Q: An arginine on one of the target's strands offers a positive charge beside a patch of aromatic and proline side chains. The target is an endonuclease domain-containing protein from Polymorphobacter, possibly just one domain of it, and the binder is a nanobody, numbered sequentially along its chain.

The target sequence is: MRNDPTKPEAVLWSHLRASQTGYKFRRQSVIEPYIVDFFCPLVGLVVELDGATHRAEQDIRRDDDLLQKGFKVLRFGNAEVSADIDRVLDAIFVTARAMPPRFGPLPHPPAPSPEWEGGQ

The starting nanobody is: QVQLVESGGGLVQAGGSLRLSCAASGFTFSDEPMYWYRQAPGKEREWVAAIDGDEGIIRYADSVKGRFTISRDNAKNTVYLQMNSLKPEDTAVYYCNVLVESRRGTFSDYWGQGTQVTVSA

This is the structural model for those sequences.
């Protein structure tokens, strides 16, 4: 099967997969309505790589929405990953280590699960 | 469907112990991190402890470190919170939580109903 992610995405994934550093990441995860590049469920950490196209206003709304759902977003440029993968990995793991295991919205409490009968 | 049912709460004197349980169903329990949160009256819900799936990381909030122990029994689909050296400040409703991927591939939070822990001076 042909795999054609961007080179920086492939490089970063090769370090994050299989929990080599103790934190389990998943690739291309859905946290509705978003598809995120890399996701660590234990701490609620999303890692995003920005391509050549930058959409700052959409990114701000997306990150704020994710934060209100209890997910923190770290963003890196593709050039950062290419230039110094070790610095990117250090930032990711320092962040994950400092977070509570699932970053919750501060000061917003999580919503309760649905309870009505039709919500099977 | 996903269900979480907490039990083991109650009234206890300061210095005492309680063990909370959370029975889980409707998802592949061994794959998913499990969490305990608590909410005291008039305060926001705060994270207490987490345990990753198979052979994963265990984490605690600083306020409970050394007093509380989270564990899981994958054969029983149950997560536990052993609470020792309880303080009046631990008085809260304790909630079990899981973040799971649905068949549509979307991560969603599920919460139990909560169990009341009251620690008297």
């Amino acid at each position: 099967m042909r795999n054609d992610p961007t080179k920086p995405e492939a490089v970063l994934w090769s370090h994050l997969r299989a929990s080599q550093t103790g934190y389990k990441f998943r690739r291309q995860s859905v946290i509705e309505p978003y598809i995120v590049d890399f996701f660590c469920p234990l701490v609620g950490l999303v890692v995003e790589l920005d391509g050549a196209t930058h959409r700052a206003e959409q990114d701000i709304r997306r990150d704020d929405d994710l934060l209100q759902k209890g997910f923190k977003v770290l963003r890196f440029g593709n050039a950062e990953v290419s230039a110094d993968i070790d610095r990117v990995l250090d930032a990711i793991f320092v962040t994950a280590r400092a977070m509570p295991p699932r970053f919750g919205p501060l000061p917003h409490p999580p919503a309760p699960s649905p309870e009505w009968e039709g919500g099977q | 469907q996903v269900q979480l049912v907490e039990s083991g709460g109650g009234l206890v004197q300061a210095g005492g112990s309680l063990r909370l349980s959370c029975a889980a169903s409707g998802f592949t329990f061994s794959d998913e991190p499990m969490y305990w949160y608590r909410q005291a009256p008039g305060k926001e819900r705060e994270w207490v402890a987490a345990i990753d799936g198979d052979e994963g990381i265990i984490r605690y909030a600083d306020s409970v470190k050394g007093r509380f122990t989270i564990s899981r029994d994958n054969a029983k689909n149950t997560v536990y919170l052993q609470m020792n050296s309880l303080k009046p400040e631990d008085t809260a409703v304790y909630y079990c939580n899981v973040l799971v991927e649905s068949r549509r591939g979307t991560f969603s939070d599920y919460w139990g109903q909560g169990t009341q822990v009251t620690v008297s001076a």

What are the answers based on?

A: Every structure and effect here comes from computational prediction, not measurement. Each candidate is compared with the working design, the best one so far.

Q: What happens with E32V and Y35L in CDR1, plus L99I and T106W in CDR3?

A: The candidate is a poorer predicted binder. It has no reliable pose, so only the old contacts are known. Binder E32 pairs with target R26, Y35 hydrogen-bonds to the target P41 backbone, L99 rests on target F39, F71 and R102, and T106 on target V30. Valine and leucine cannot make the two polar contacts, but no single change can be blamed.

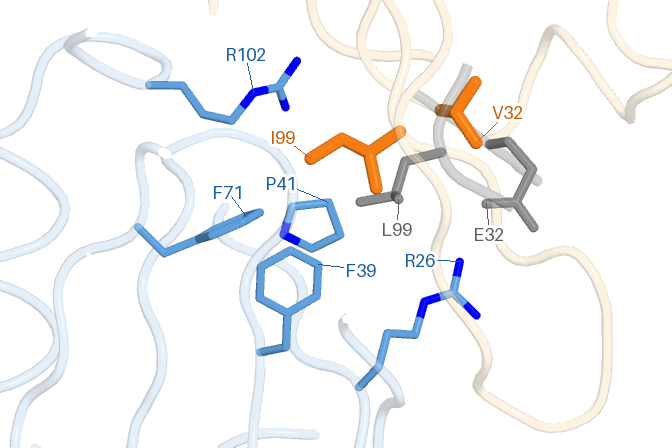
L99I and E32V are shown with target R26, F39, P41, F71 and R102, with old side chains gray, new ones orange and target residues blue. The close-ups each come from a single predicted structure, whose polar contacts are dashed; some don't hold up in repeat predictions, and the text doesn't count them.

Q: And I57F, in CDR2?

A: It is predicted to impair binding. Isoleucine lies against target G22, Y23 and L42, whereas the phenylalanine version cannot be placed with confidence. The larger ring may fit poorly among its present neighbours.

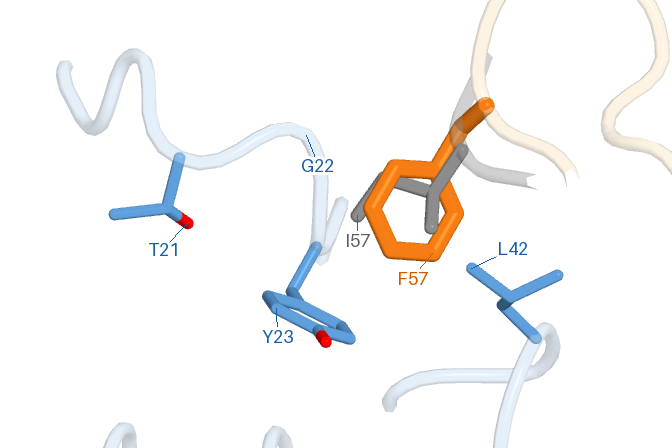
I57F is shown with target T21, G22, Y23 and L42.

Q: What does G105K do in CDR3?

A: It is predicted to improve binding greatly, and becomes the working design. Glycine only grazes target V30. Lysine hydrogen-bonds to the target R27 backbone, and its own backbone bonds to that of V30, which probably fastens CDR3 along the strand. Binder G53 also gains a backbone hydrogen bond to target K24.

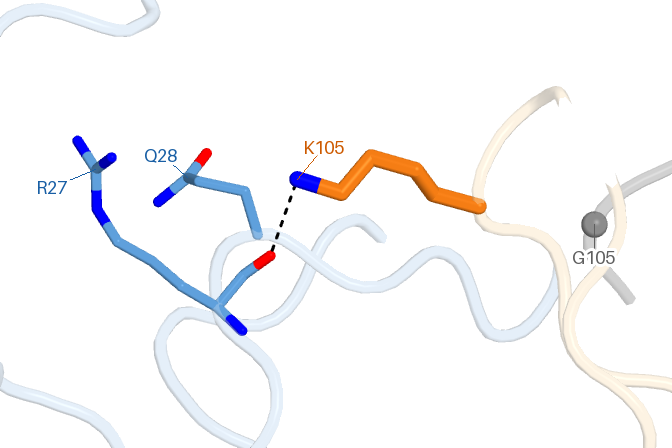
G105K is shown with target R27 and Q28.

Q: How about L99I with D109S, both in CDR3?

A: That gives a much poorer predicted binder. Leucine sits against target F39, P41 and F71, and aspartate forms a salt bridge with target R102. No dependable pose emerges, and this pair cannot separate the altered hydrophobic shape from the missing charge.

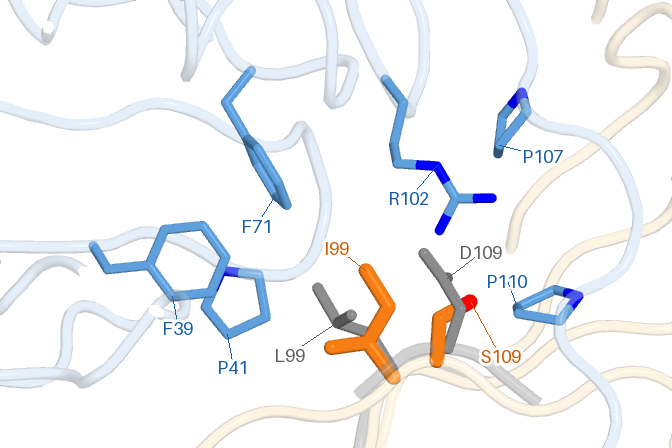
L99I and D109S are shown with target F39, P41, F71, R102, P107 and P110.

Q: And L99I by itself?

A: It is predicted to impair binding severely. The pose shifts, and leucine's packing gives way to glancing contact with target P41, F71 and R102. Isoleucine branches closer to the backbone and may not reach as well in this arrangement. A new salt bridge from binder D54 to target K24 does not compensate.

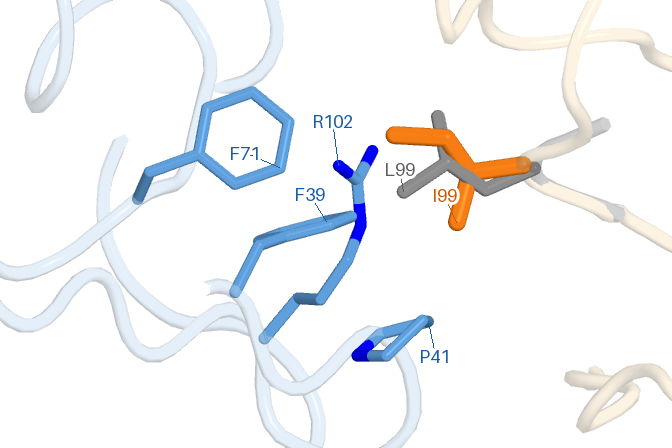
L99I is shown with target F39, P41, F71 and R102.

Q: What about I51V and R59S in CDR2, with T106S and D109N in CDR3?

A: This is a far poorer predicted binder, with no trustworthy pose. In the working design, binder I51 brushes target L42, R59 hydrogen-bonds to the backbone of target A96, R97 and M99, T106 meets target V30, and D109 pairs with target R102. Shortening several side chains while removing a charge pair may cost too much at once.

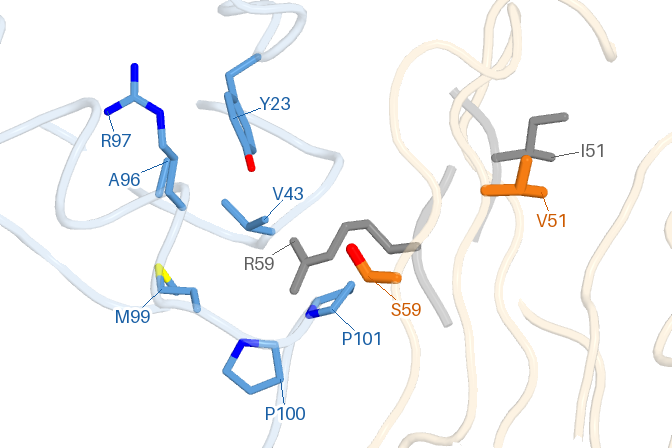
R59S and I51V are shown with target Y23, V43, A96, R97, M99, P100 and P101.

Q: What comes of Y35I in CDR1?

A: Predicted binding is about the same, so the change is not kept. Tyrosine hydrogen-bonds to the target P41 backbone and touches L42 and P101. Isoleucine lies against target P101 and R102 in a shifted pose, where binder D52 reaches target K24 and binder R59 loses some hydrogen bonds. The tyrosine hydroxyl seems dispensable.

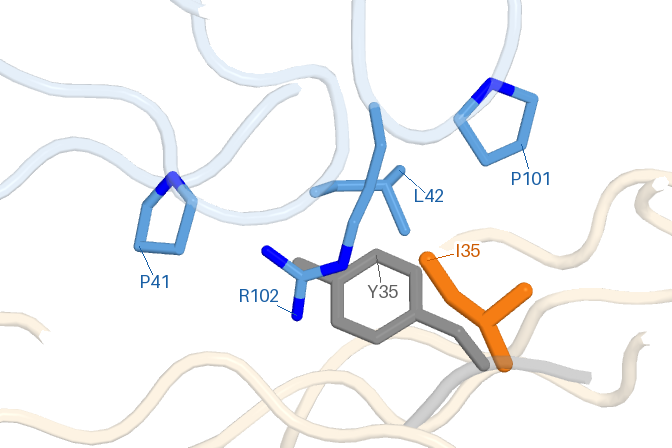
Y35I is shown with target P41, L42, P101 and R102.

Q: Suppose CDR3 takes L99N and F107W?

A: The pair is predicted to impair binding sharply, and the pose becomes uncertain. Asparagine puts a polar amide where leucine meets hydrophobic target residues. Binder F107 nestles against target R26, S29, F39 and P41, where tryptophan may be too bulky. Either could be responsible.

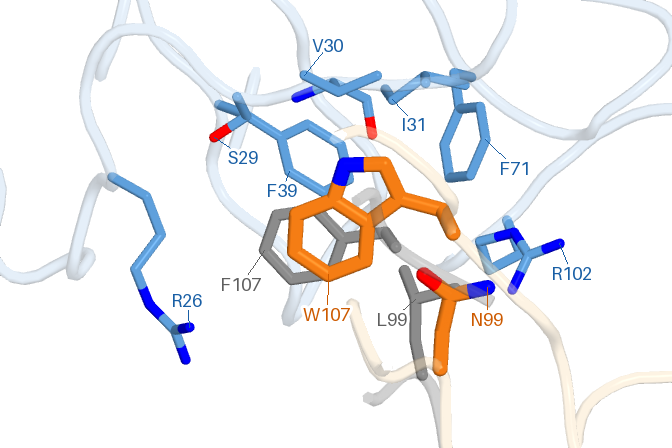
F107W and L99N, laid onto the earlier pose, are shown with target R26, S29, V30, I31, F39, F71 and R102.

Q: And K105G with D109N?

A: A much poorer predicted binder results, without a credible pose. Glycine undoes the change that brought hydrogen bonds to target R27 and V30, while asparagine lacks the charge to pair with target R102. The reversal probably matters, though D109N may add to the loss.

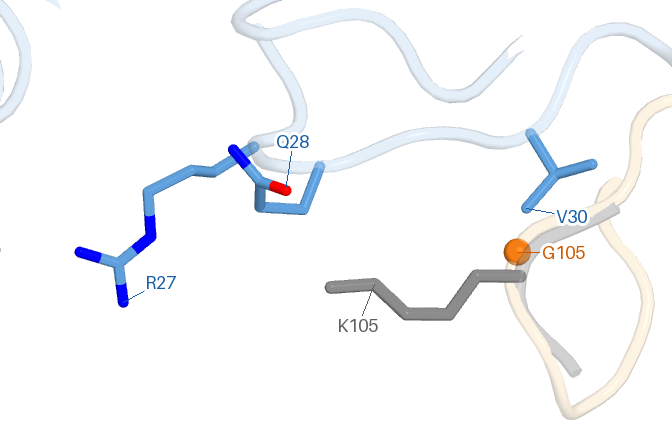
K105G is shown with target R27, Q28 and V30.

Q: What of Y35I, D52L, R59M and K105V, across the three CDRs?

A: Together they are predicted to impair binding heavily. No pose is convincing. Binder D52 had rested on target L42, and the side chains of Y35, R59 and K105 had hydrogen-bonded to target backbone, which their hydrophobic replacements cannot do. Y35I alone is neutral, so suspicion falls on the others or the combination.

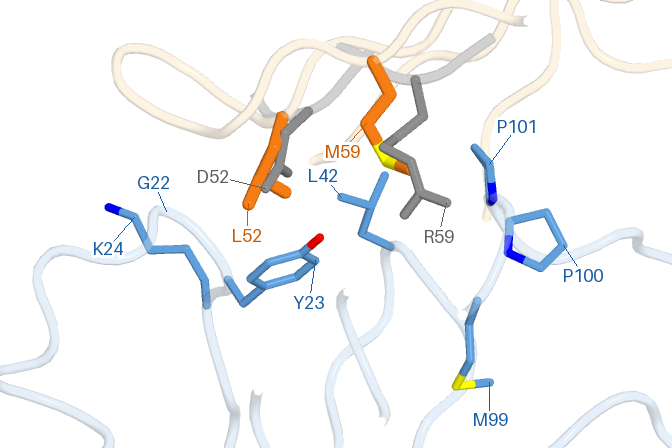
R59M and D52L are shown with target G22, Y23, K24, L42, M99, P100 and P101.

Q: How do D54V in CDR2 and L99Q in CDR3 fare?

A: They make a far poorer predicted binder, whose placement is unresolved. Binder D54 had a backbone hydrogen bond to target K24, which valine could in principle keep. Glutamine brings a polar group to target F39, P41 and F71, a plausible cause but not an isolated one.

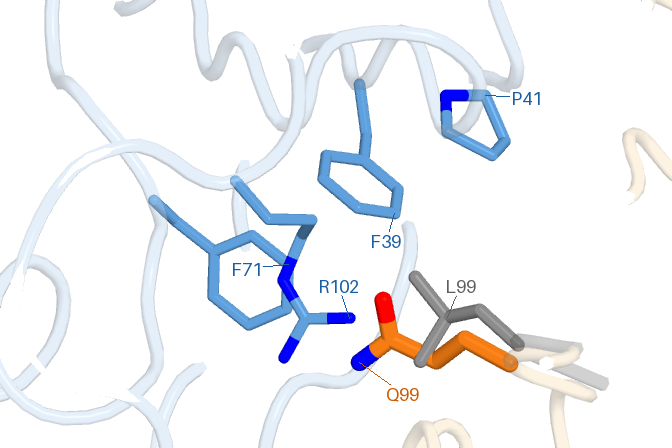
L99Q, laid onto the earlier pose, is shown with target F39, P41, F71 and R102.

Q: What about reversing a CDR2 charge with R59D?

A: This is predicted to impair binding greatly. Arginine reaches the backbone of target A96, R97 and M99, while aspartate makes no lasting contact and the pose moves. A short carboxylate cannot donate hydrogen bonds to backbone carbonyls, and nothing here seems to make up for them.

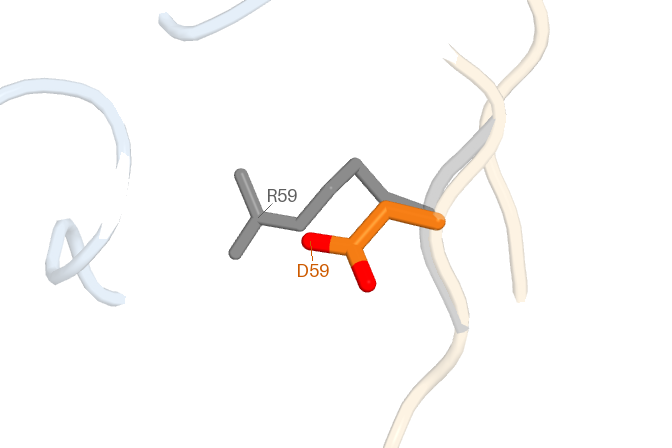
R59D is shown with the old binder laid onto the new pose and no target residue near enough to draw.

Q: And D31F in CDR1?

A: Predicted binding is essentially unchanged, and aspartate stays. Both residues hydrogen-bond to target R26 through their own backbone, which probably explains why the side chain matters little in this pose.

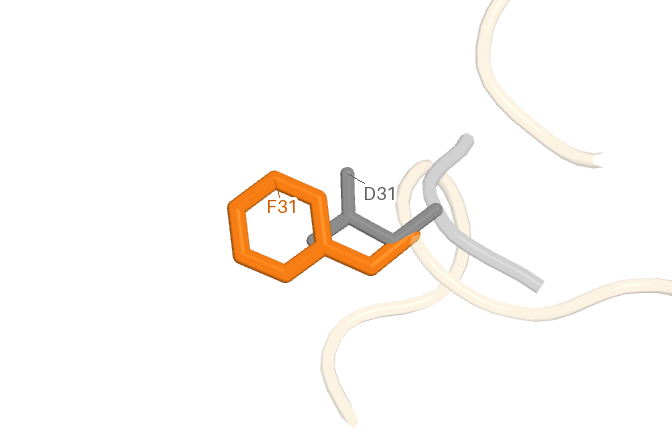
D31F is shown with no target residue close enough to draw.

Q: What if Y35I is paired with D109S?

A: The candidate is a better predicted binder and becomes the working design. The hydrogen bond to target P41 and the salt bridge to target R102 go, and the pose shifts so that binder I35, S109 and P33 all meet target F103. Binder D31 and D52 also gain polar contacts with target K24. Since Y35I alone is neutral, the gain appears to need D109S, by itself or in partnership.

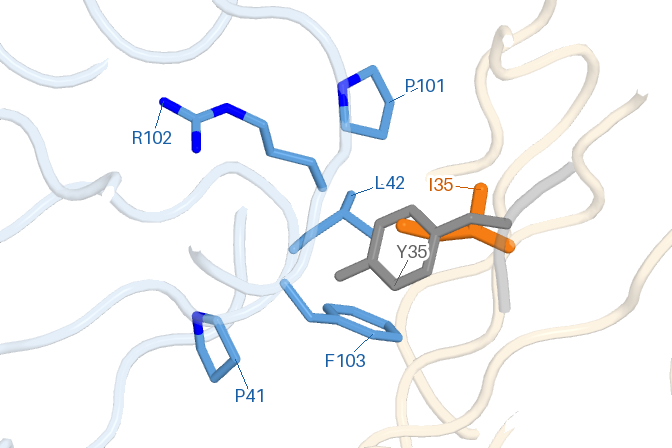
Y35I is shown with target P41, L42, P101, R102 and F103.

Q: From there, what do I35L, D52P, G53F and F107W do?

A: They are predicted to impair binding severely, leaving no reliable pose. Binder I35 had packed against target P101, R102 and F103, D52 had hydrogen-bonded to target K24, G53 had skimmed that lysine, and F107 had lain against target F39 and P41. Proline may distort CDR2 and the larger rings may crowd the interface, but these effects cannot be separated.

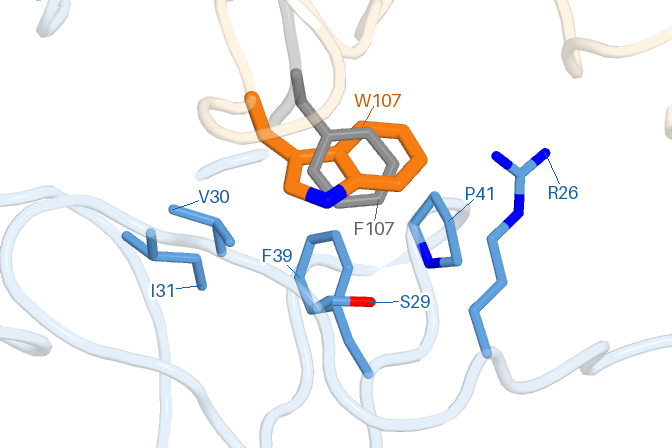
F107W is shown with target R26, S29, V30, I31, F39 and P41.

Q: And E32G, I57F, R59L and L99I together?

A: The set is predicted to improve binding, and is carried forward. Binder E32 had no stable contact by now, and glycine just brushes target R26, which gains a salt bridge with binder D31. F57 covers target G22 and Y23 and adds L42. L59 keeps contact with target Y23, giving up arginine's hydrogen bonds but also its like-charge approach to target R97. I99 holds target F103 while losing P41.

I57F and L99I each hurt alone in earlier designs, so their effects seem to depend on the surroundings. No one change can take the credit.

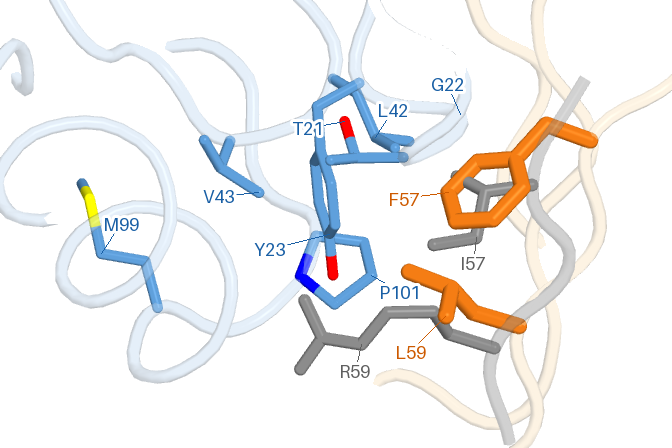
R59L and I57F are shown with target T21, G22, Y23, L42, V43, M99 and P101.

Q: Does R104K in CDR3 matter?

A: Predicted binding stays about level, so arginine remains. Both side chains are positive and hardly reach target V30, leaving little to gain or lose.

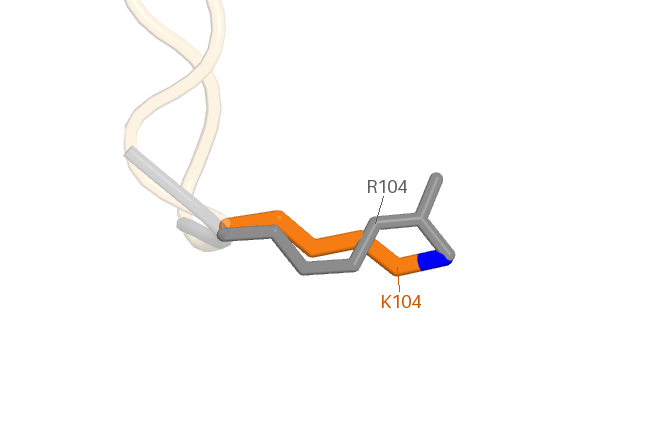
R104K is shown with no target residue within drawing range.

Q: What about D31G, G32Y, L59M and E101F?

A: That is a much poorer predicted binder, with no dependable pose. Binder D31 in CDR1 and E101 in CDR3 both form salt bridges with target R26, and both charges are removed. Tyrosine also adds bulk near that arginine, and methionine replaces the leucine on target Y23. The lost charges are a likely cause, though they are not tested separately.

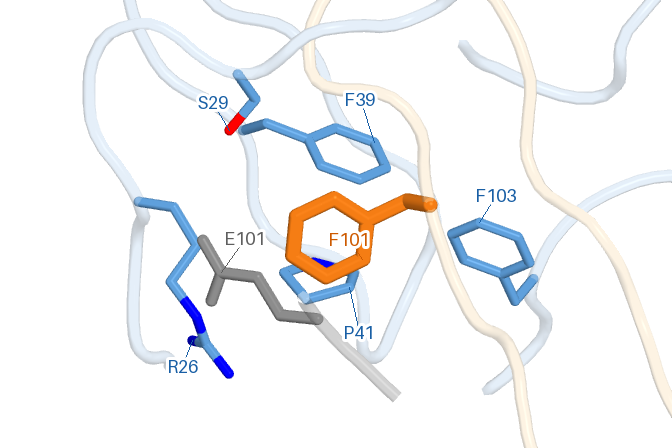
E101F, laid onto the earlier pose, is shown with target R26, S29, F39, P41 and F103.

Q: Which design comes out best?

A: The one carrying E32G, Y35I, I57F, R59L, L99I, G105K and D109S. It is a far better predicted binder than the start, with a confidently modelled interface.

Its sequence is: QVQLVESGGGLVQAGGSLRLSCAASGFTFSDGPMIWYRQAPGKEREWVAAIDGDEGFILYADSVKGRFTISRDNAKNTVYLQMNSLKPEDTAVYYCNVIVESRRKTFSSYWGQGTQVTVSA

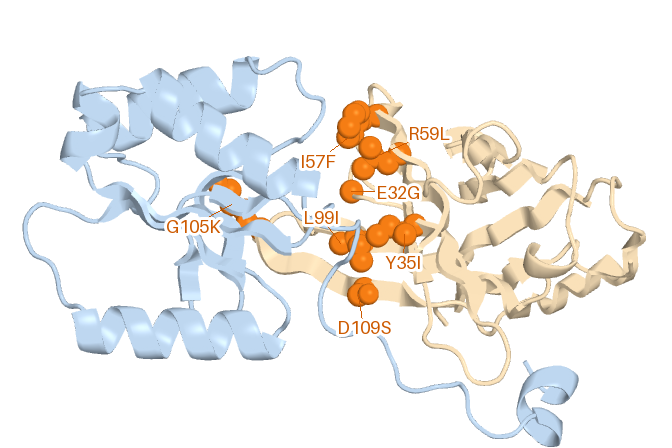
The whole final complex is shown with the target pale blue, the binder pale orange and side chains that differ from the start as orange spheres.

Q: So what does this target want from a binder?

A: The predictions most clearly favor lysine at binder position 105, hydrogen-bonding to the target strand at R27 and V30. They also favor acidic side chains near target R26, supplied by binder D31 and E101, although position 31 tolerates phenylalanine in an earlier pose.

Much of the rest is hydrophobic packing. Binder F107 meets target F39, P41 and F103, with I99 and the small S109 also on F103. Binder P33 lies on target P41 and L42, binder I35, W47 and A50 gather at target P101, and binder F57 and L59 cover target Y23. In the framework, Y37 hydrogen-bonds to the target P101 backbone and W111 rests on target L106 and P107.

The predictions disfavor aspartate at binder position 59. Polar residues at 99, tryptophan at 107 and stripping the acids around target R26 also look best avoided, though that evidence comes only from combined changes. Positions 57 and 99 need judging with their neighbours, since the same side chain can fail alone and belong to a better predicted binder in another setting.